The target is a macro domain-containing protein from Tepidiphilus.

Target sequence: MSQDDGITFHPDGSIPQHGEVFAFGANLAGRHGGGAAAEAVRRFGAQMGVGWGYMGTPPRHSFAIPTLDENFEVLPLEEIKRYVERFIQFVAEHPQLRFFITRVGCGIAGYRDEQIAPLFRPLIAIGRCSFAEQWRPYLLEG

Starting antibody Fv, with the heavy (HC) and light (LC) chains each numbered sequentially: VH: QVQLVQSGAEVKKPGASVKVSCKAFGYTFTDYAIHWVRQAPGQGLEWVGWIRNKKGDTNYAQKFQGRVTMTRDTSISTAYMELSRLRSDDTAVYYCARFDLEYRYLDIWGQGTMVTVSS VL: DIQMTQSPSSVSASVGDRVTIACRASESIYSQLNWYQQRPGKAPQLLIYAADTLQSGVPSRFSGSGSGTDFTLTINSLQPEDFATYYCQQYEDGRLTFGGGTKLEIK

Structure prediction before any mutation:
């Protein structure tokens, strides 16, 4: 009997307040010098040099999802989709974790919300995720 | 050492175009972006746009969309900004600045190029 | 687009004074806020990045603080060379935005 199964939305640029996994967009070299990636290093256990995967320990933990290659060139949307699919699998396999998902790929990588947000739709059925408010219309497609 | 050197001052008539160059020294040009920032006399800093030096892709401030073109020549480590259909309110100093893609700051600035638009 | 509001627009102060300059973002930008100093007739120079990290060579009398939407630049014990205009800057969604500037003048 948990009220933590559903989907919630948060203001863009906010940070998790309840020990959620901070999911952020990264480059493959793990050069986390700015934006959400730098915040992940400061607060959520992310490691310089690591561009993919779960890092840290509760309540200070994060997940890097690549959107740029090691040279800060934008990854093709299909490649990002494959990383997002692996992230979704991680969410499904860790029912004890809750996730706070930033606008992955919409910062320095430059994708629009309508291009990226739909890749995360399978999480609607899984739950335990918070998304940026701007993603609401693209996640709730009929 | 590490520096950006811009082309000299320009005086133009309304309706003309100007092309300002920005040559990089002392670092790997293709590892960075170049941003263009202008400053009208007595005014603040106004972002014009950027170019990523390796890929050559650009993004322009909405105000300049359709009038500005940014290019670069990686073989001579040089970025360019061309502004067309000049107006008197385009009179400003135009700076190029090196943008660090990781830290997202402008750490090396050119000396500025004064562009004067007058009839 | 994120709006950057900088205050005050000007400050008169004396050598030795402490000055605080504020910058507010219309949306959270985490700690991704940079400060620049521009002396008359010169190009801007990076002073502080990531809200609170001093660029190499910047005197320790300068400090920055803040995160989210509210940021400050503090100059302790003003020196004659500190009389300049100061700008904050952010970068998000492929767009770079400066604050309106704060002119620091000798009293």
């Amino acid at each position: 009997m948990s009220q933590d199964d559903g989907i919630t939305f948060h203001p863009d640029g906010s940070i998790p307040q309840h020990g959620e996994v901070f999911a952020f967009g990264a480059n493959l070299a793990g050069r986390h010098g700015g934006g959400a990636a730098a915040e992940a290093v400061r607060r959520f256990g992310a490691q310089m040099g690591v561009g993919w995967g779960y890092m840290g320990t509760p309540p200070r933990h994060s997940f890097a999802i690549p959107t740029l290659d090691e040279n800060f060139e934008v990854l093709p949307l299909e490649e990002i989709k494959r990383y997002v699919e692996r992230f979704i699998q991680f969410v499904a396999e860790h029912p004890q974790l809750r996730f706070f998902i930033t606008r992955v790929g919409c910062g320095i990588a430059g994708y629009r919300d309508e291009q990226i947000a739909p890749l995360f739709r399978p999480l609607i059925a899984i739950g335990r995720c918070s998304f940026a408010e701007q993603w609401r219309p693209y996640l709730l497609e009929g | 050492q590490v520096q950006l050197v811009q082309s000299g001052a320009e005086v133009k008539k309304p309706g003309a175009s100007v092309k300002v160059s920005c040559k990089a020294f002392g670092y790997t040009f293709t590892d960075y972006a170049i941003h263009w920032v202008r400053q009208a006399p007595g005014q603040g800093l106004e972002w014009v746009g950027w170019i990523r030096n390796k890929k050559g892709d650009t993004n322009y401030a909405q105000k300049f969309q359709g009038r500005v073109t940014m290019t670069r020549d990686t073989s001579i480590s040089t970025a360019y900004m061309e502004l067309s259909r000049l107006r008197s309110d385009d009179t400003a100093v135009y700076y190029c600045a090196r943008f660090d893609l990781e830290y997202r700051y402008l750490d090396i600035w050119g000396q500025g190029t004064m562009v004067t638009v007058s009839s | 687009d994120i709006q950057m509001t900088q205050s005050p627009s000007s400050v008169s102060a004396s050598v030795g004074d402490r000055v605080t300059i504020a910058c507010r973002a219309s949306e959270s930008i985490y700690s991704q806020l940079n400060w620049y100093q521009q002396r008359p007739g010169k190009a801007p120079q990076l002073l502080i990045y990531a809200a609170d990290t001093l660029q190499s060579g910047v005197p320790s009398r300068f400090s920055g603080s803040g995160s989210g939407t509210d940021f400050t630049l503090t100059i302790n014990s003003l020196q004659p060379e500190d009389f300049a205009t100061y700008y904050c800057q952010q970068y998000e969604d492929g767009r770079l935005t400066f604050g309106g500037g704060t002119k620091l003048e000798i009293k």

All structures and binding outcomes here are computed predictions, not measurements.

## Design 1: LC Y30I, D93P and G94E

LC Tyr30 lies against target Gly13, Ile15, Phe22, Gly35, Ala36 and Glu39. LC Asp93 forms a salt bridge with target Arg103, and LC Gly94 grazes target Gly107. The binder with Y30I, D93P and G94E is predicted to fall far short of the starting sequence, which remains the parent. No reliable pose emerges. Losing the broadly packed tyrosine ring is a plausible cause, but the three changes cannot be separated here.

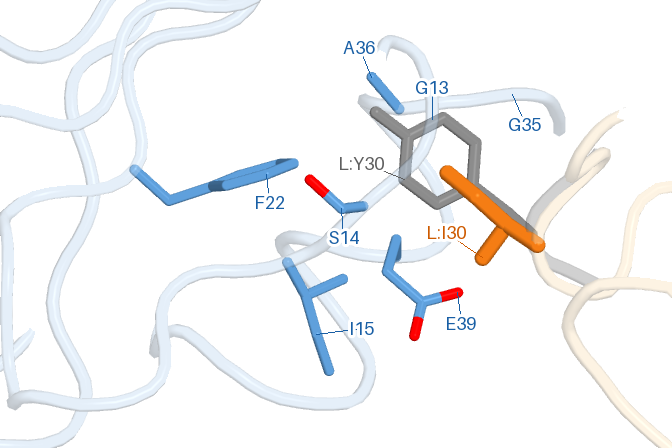
LC Y30I laid onto the parent's pose, with the old side chain gray, the new one orange, and target residues including Ile15, Phe22 and Glu39 blue. Each close-up shows one of several predicted models, with close polar atoms joined by dashes; only those that persist from model to model count as bonds in the text.

## Design 2: HC L101K

HC Leu101, in CDR-H3, rests on target Phe72. The predicted effect of L101K is to weaken binding, so leucine stays. The lysine contacts target Phe72 and Ile108 and hydrogen-bonds to the Phe72 backbone, while HC Arg52 loses its own bond there and HC Arg104 leaves target Gly34. Placing a charge between hydrophobic side chains probably costs more than the new contacts return.

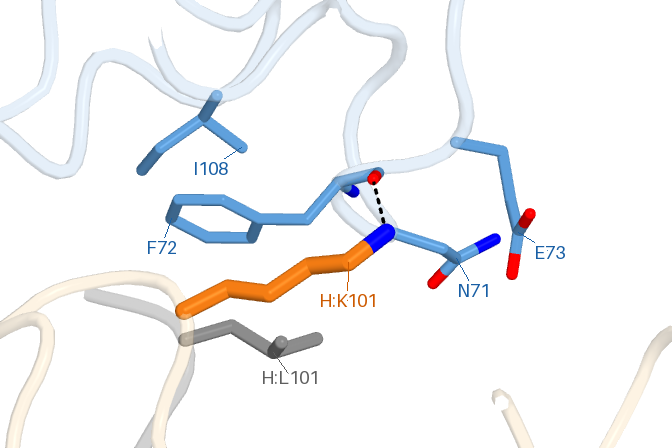
HC L101K with target Asn71, Phe72, Glu73 and Ile108.

## Design 3: LC G94N

G94N adds a small polar side chain in CDR-L3, where LC Gly94 only brushes target Gly107. The modeled interaction benefits, and this variant becomes the parent sequence. The asparagine skims target Gly107, Ile108 and Gly110. It may fill a little space beside that loop, though such light contacts do not really explain the gain.

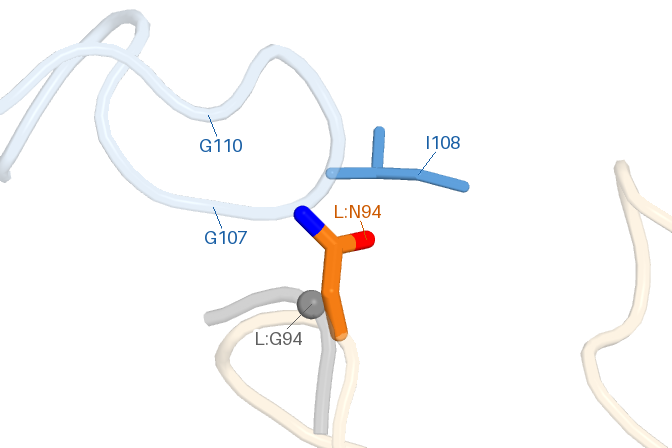
LC G94N with target Gly107, Ile108 and Gly110.

## Design 4: LC Y91F

LC Tyr91 has no lasting contact with the target. The binder with Y91F is predicted to outbind the parent sequence, and the change is carried forward. The phenylalanine settles against target Ile108. With the hydroxyl gone, the ring presumably sits more easily beside this aliphatic side chain, having no polar group to strip of water.

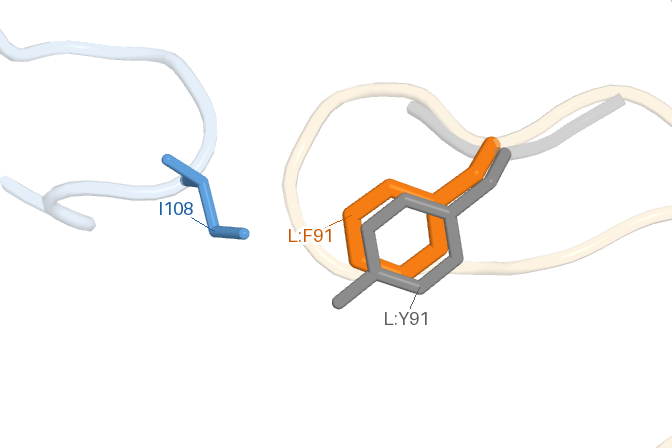
LC Y91F with target Ile108.

## Design 5: HC D31S and R104E, LC L96I

HC Arg104 leans on target Gly34 and Ile108, while HC Asp31 and LC Leu96 make no persistent contact. Together, D31S, R104E and L96I leave predicted binding about as it is, and none is kept. The glutamate touches the same residues as the arginine, suggesting that this packing needs no positive charge.

Compensation elsewhere is also possible. HC Lys54 gains a salt bridge to target Glu73 as HC Lys55 leaves that residue. HC Arg52 loses its bond to target Phe72, LC Asn94 comes off target Ile108, and LC Asp93 approaches the like-charged target Asp12.

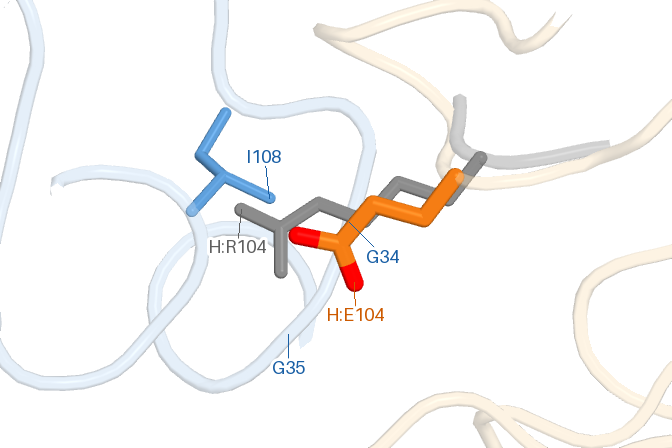
HC R104E with target Gly34, Gly35 and Ile108.

## Design 6: HC E102D, LC S28Y and Q32N

HC Glu102 pairs with target Arg31, contacts Phe72 and hydrogen-bonds to the backbone from His32 to Gly34. LC Ser28 and Gln32 bond to the target backbone at Gly13 and Gly35, respectively. With E102D, S28Y and Q32N, the predicted interaction suffers badly, and the parent sequence stands. The variant cannot be placed with confidence. Two side chains shortened by a methylene may no longer reach their partners, and tyrosine may crowd the serine's site, but no single change can be blamed.

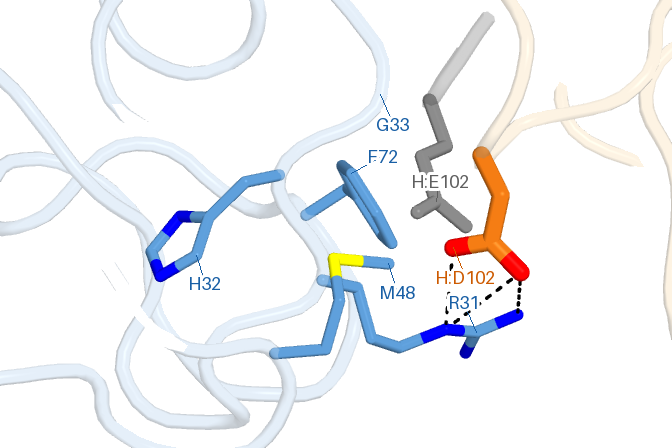
HC E102D with target Arg31, His32, Gly33, Met48 and Phe72.

## Design 7: HC D31S

HC Asp31, in CDR-H1, has no stable partner on the target. The binder with D31S alone is predicted to roughly match the parent sequence, which is retained. Serine finds no partner either. The contacts of HC Arg52 with target Phe72 and HC Lys55 with target Glu73 drop out at no evident cost.

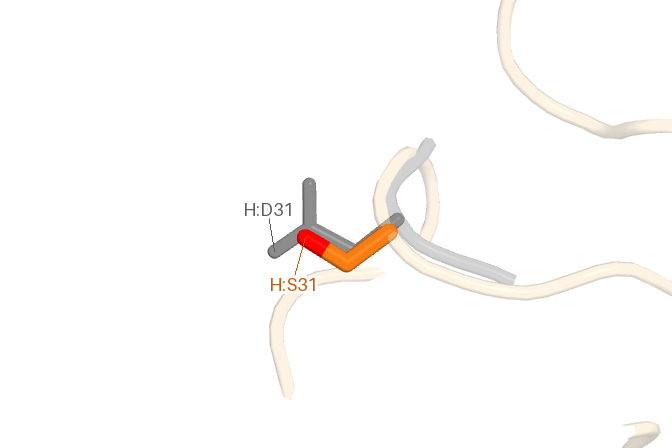
HC D31S, with no target residue near enough to draw.

## Design 8: HC R52K, K54R and Y103F

In CDR-H2, HC Arg52 bonds to the backbone of target Phe72 and Ile108, and HC Lys54 just reaches target Asn71 and Glu73. HC Tyr103 covers target Gly33. Combined, R52K, K54R and Y103F strengthen predicted binding, and all three enter the parent sequence.

HC Arg54 now lies against target Asn71 and Glu73, forming a salt bridge with the latter. HC Lys52 keeps the bond to target Phe72, and HC Phe103 stays on target Gly33. HC Trp50 gains contact with target Ile108, while LC Gln32 loses its packing on target Gly35 but keeps its hydrogen bond. Arginine's longer reach and broad guanidinium make an attractive explanation, but the credit belongs to the set.

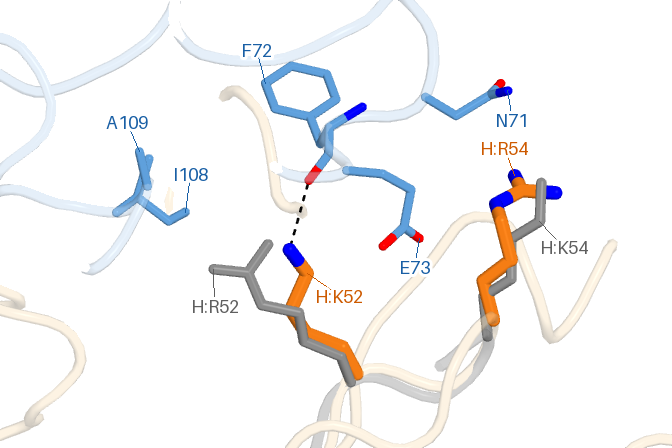
HC R52K and K54R with target Asn71, Phe72, Glu73, Ile108 and Ala109.

## Design 9: LC L96I

LC Leu96 makes no sustained contact with the target. The modeled interaction is essentially unaffected by L96I, and leucine stays. Isoleucine likewise stays off the target, which probably explains the tolerance. LC Glu92 comes near the like-charged target Asp12 without an apparent penalty.

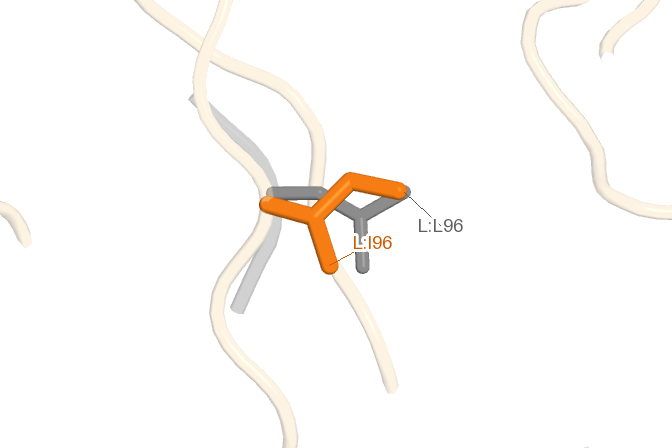
LC L96I, with no target residue within drawing range.

## Design 10: LC N94Y

In the current parent sequence, LC Asn94 rests on target Ile108 and bonds to its backbone. The binder with N94Y is predicted to perform about as well, and the change is not adopted. Tyrosine spreads over target Ile108, Ala109 and Gly110, with a main-chain hydrogen bond to Gly107. The wider coverage may be offset by loss of the asparagine's bond and of the HC Trp50 contact with target Ile108.

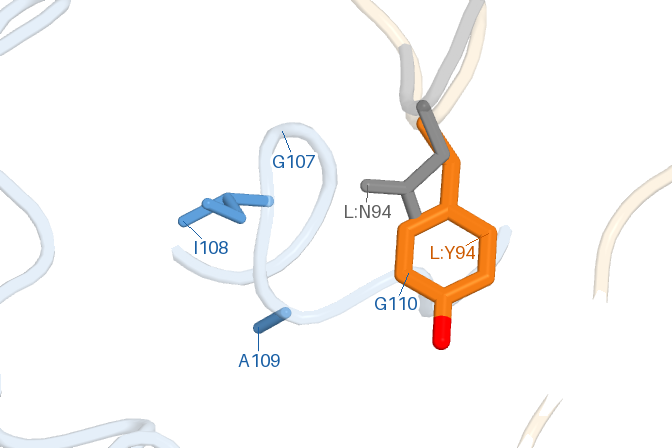
LC N94Y with target Gly107, Ile108, Ala109 and Gly110.

## Design 11: HC L101D, LC Q32Y and N94M

HC Leu101 contacts target Phe72, while LC Gln32 and Asn94 bond to the target backbone at Gly35 and Ile108. The computed effect of L101D, Q32Y and N94M is to weaken binding greatly, and all are dropped. There is no trustworthy pose to inspect. A carboxylate facing an aromatic ring and the loss of two hydrogen-bonding amides could each contribute.

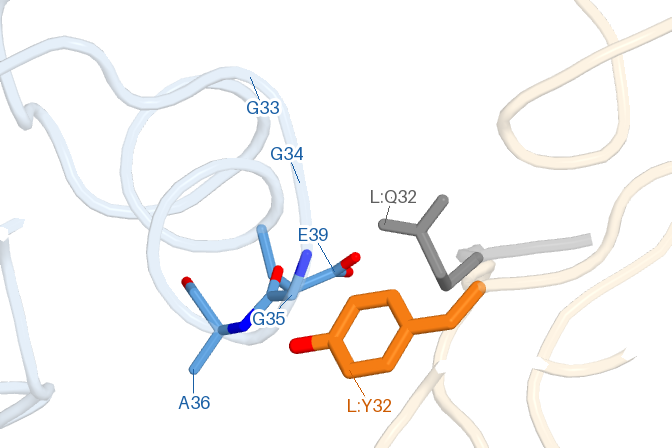
LC Q32Y with target Gly33, Gly34, Gly35, Ala36 and Glu39.

## Design 12: HC E102H

HC Glu102 holds target Arg31 in a salt bridge, touches Phe72 and bonds to the backbone of Gly33 and Gly34. The predicted interaction suffers with E102H, so glutamate remains. Histidine keeps the main-chain bond to target Gly34, bonds to the Arg31 backbone and adds packing against His32 and Met48. However, the salt bridge and the Gly33 bond disappear, and HC Phe103 leaves target Gly33. Extra packing apparently cannot replace a well-placed carboxylate.

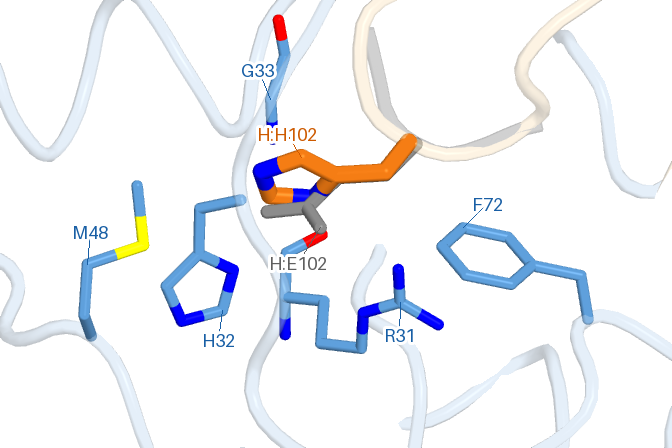
HC E102H with target Arg31, His32, Gly33, Met48 and Phe72.

## Design 13: HC D31S

D31S returns in the updated parent sequence, where HC Asp31 still lacks a regular target contact. The variant is predicted to be on a par with the parent and is not kept. Serine again stays clear of the target, and HC Trp50 slips off target Ile108 with little consequence.

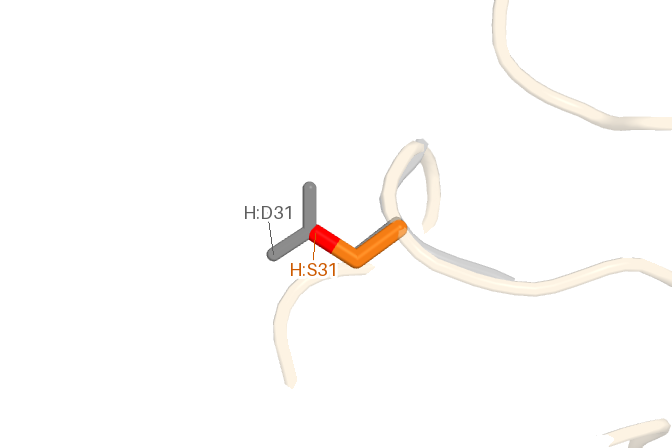
HC D31S, with no target residue close enough to show.

## Design 14: HC L101I

L101I moves the branch point of HC Leu101, which sits against target Phe72. The change leaves computed binding much as it is, and leucine is retained. Isoleucine keeps that contact, although HC Trp50 loses target Ile108. Set beside the lysine result, this suggests that hydrophobic character matters more here than exact shape.

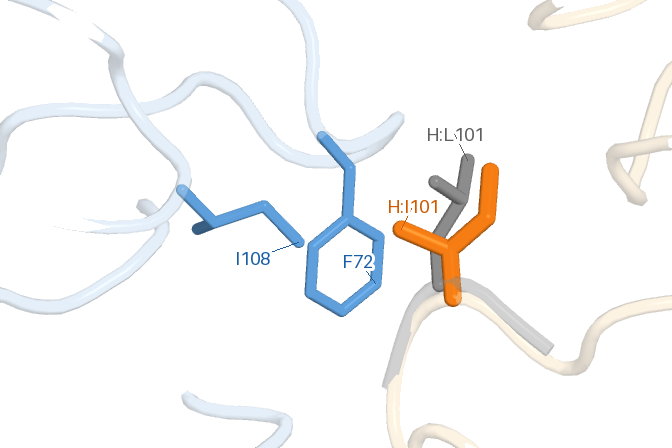
HC L101I with target Phe72 and Ile108.

## Design 15: LC D93Q

D93Q neutralizes LC Asp93, the salt-bridge partner of target Arg103. The predicted interaction is largely unaffected, and aspartate stays. Glutamine only grazes target Arg103, Cys106 and Gly107, and a second salt bridge, from LC Asp52 to target Arg42, also goes. These ion pairs seem to add little, perhaps because water solvates the separate charges nearly as well.

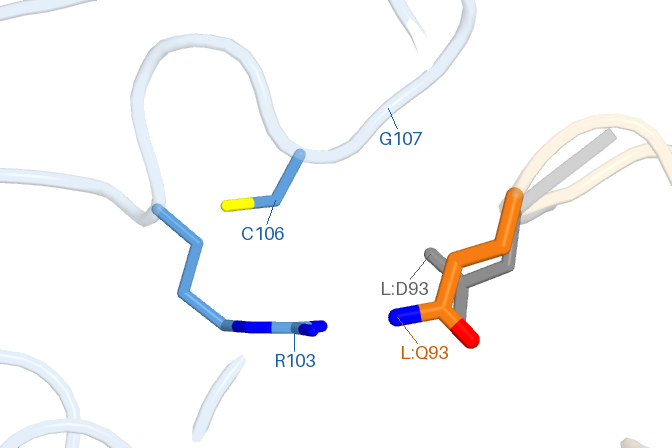
LC D93Q with target Arg103, Cys106 and Gly107.

## Design 16: LC D93P

D93P puts a rigid ring where LC Asp93 pairs with target Arg103. This binder is expected to roughly equal the parent sequence, which stands. Proline makes only glancing contact with target Cys106 and Gly107, and HC Trp50 leaves target Ile108. The salt bridge again looks dispensable, so the large loss in design 1 more likely comes from LC Y30I, LC G94E or the combination.

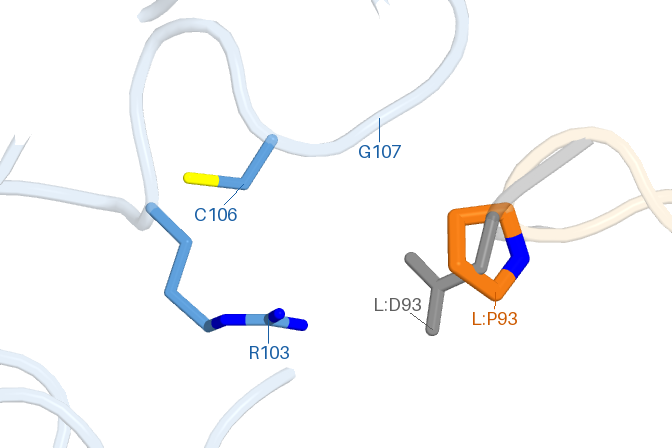
LC D93P with target Arg103, Cys106 and Gly107.

## Design 17: LC Y30P

LC Tyr30, in CDR-L1, spans target Gly13, Ile15, Phe22, Gly35, Ala36 and Glu39. What Y30P does to predicted binding is weaken it, and tyrosine is kept. Proline scarcely reaches target Gly13 and Glu39, and HC Lys52 loses its bond to target Phe72. Proline is probably too small to cover this largely nonpolar patch, and it may also reshape the binder's loop.

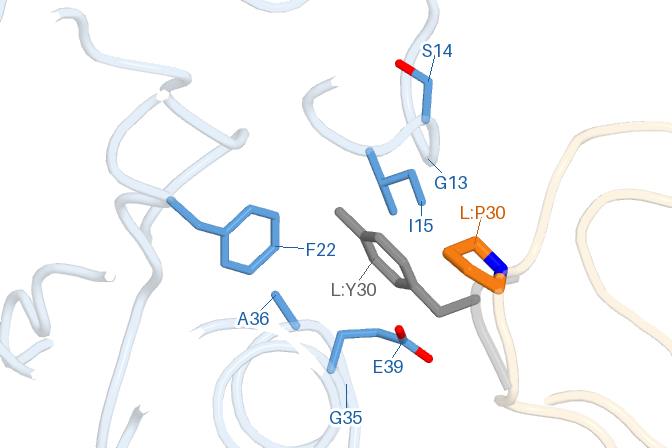
LC Y30P with target residues including Gly13, Ile15, Phe22, Ala36 and Glu39.

## The resulting design

The best sequence is design 8, carrying HC R52K, K54R and Y103F with LC Y91F and G94N. Its interface is modeled with confidence, and it is predicted to bind far better than the starting sequence.

Final sequence: VH: QVQLVQSGAEVKKPGASVKVSCKAFGYTFTDYAIHWVRQAPGQGLEWVGWIKNRKGDTNYAQKFQGRVTMTRDTSISTAYMELSRLRSDDTAVYYCARFDLEFRYLDIWGQGTMVTVSS VL: DIQMTQSPSSVSASVGDRVTIACRASESIYSQLNWYQQRPGKAPQLLIYAADTLQSGVPSRFSGSGSGTDFTLTINSLQPEDFATYYCQQFEDNRLTFGGGTKLEIK

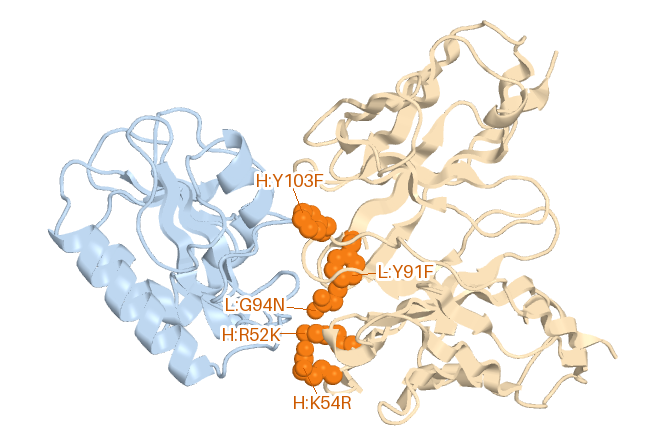
The whole final complex, with the target pale blue, the binder pale orange and the side chains that differ from the start as orange spheres.

## What this target wants from a binder

The predictions favor two anchors: a glutamate at HC 102 that engages target Arg31 and the adjoining glycine-rich backbone, and a large ring such as tyrosine at LC 30 over target Ile15, Phe22 and Ala36. They also favor nonpolar partners for the target's hydrophobic loop residues, with leucine or isoleucine at HC 101 against Phe72 and phenylalanine at LC 91 against Ile108.

At LC 94, asparagine is preferred to glycine, and tyrosine does about as well as asparagine. Arginine at HC 54, facing target Glu73, is favored in company with HC Lys52 and Phe103. LC Ser28 and Gln32 bond to the target backbone and are prudent to keep, though neither is tested alone.

HC 31, LC 93 and LC 96 tolerate the replacements tried. The changes to avoid are those that put a charge at HC 101, remove the carboxylate at HC 102 or trade the aromatic ring at LC 30 for a smaller side chain.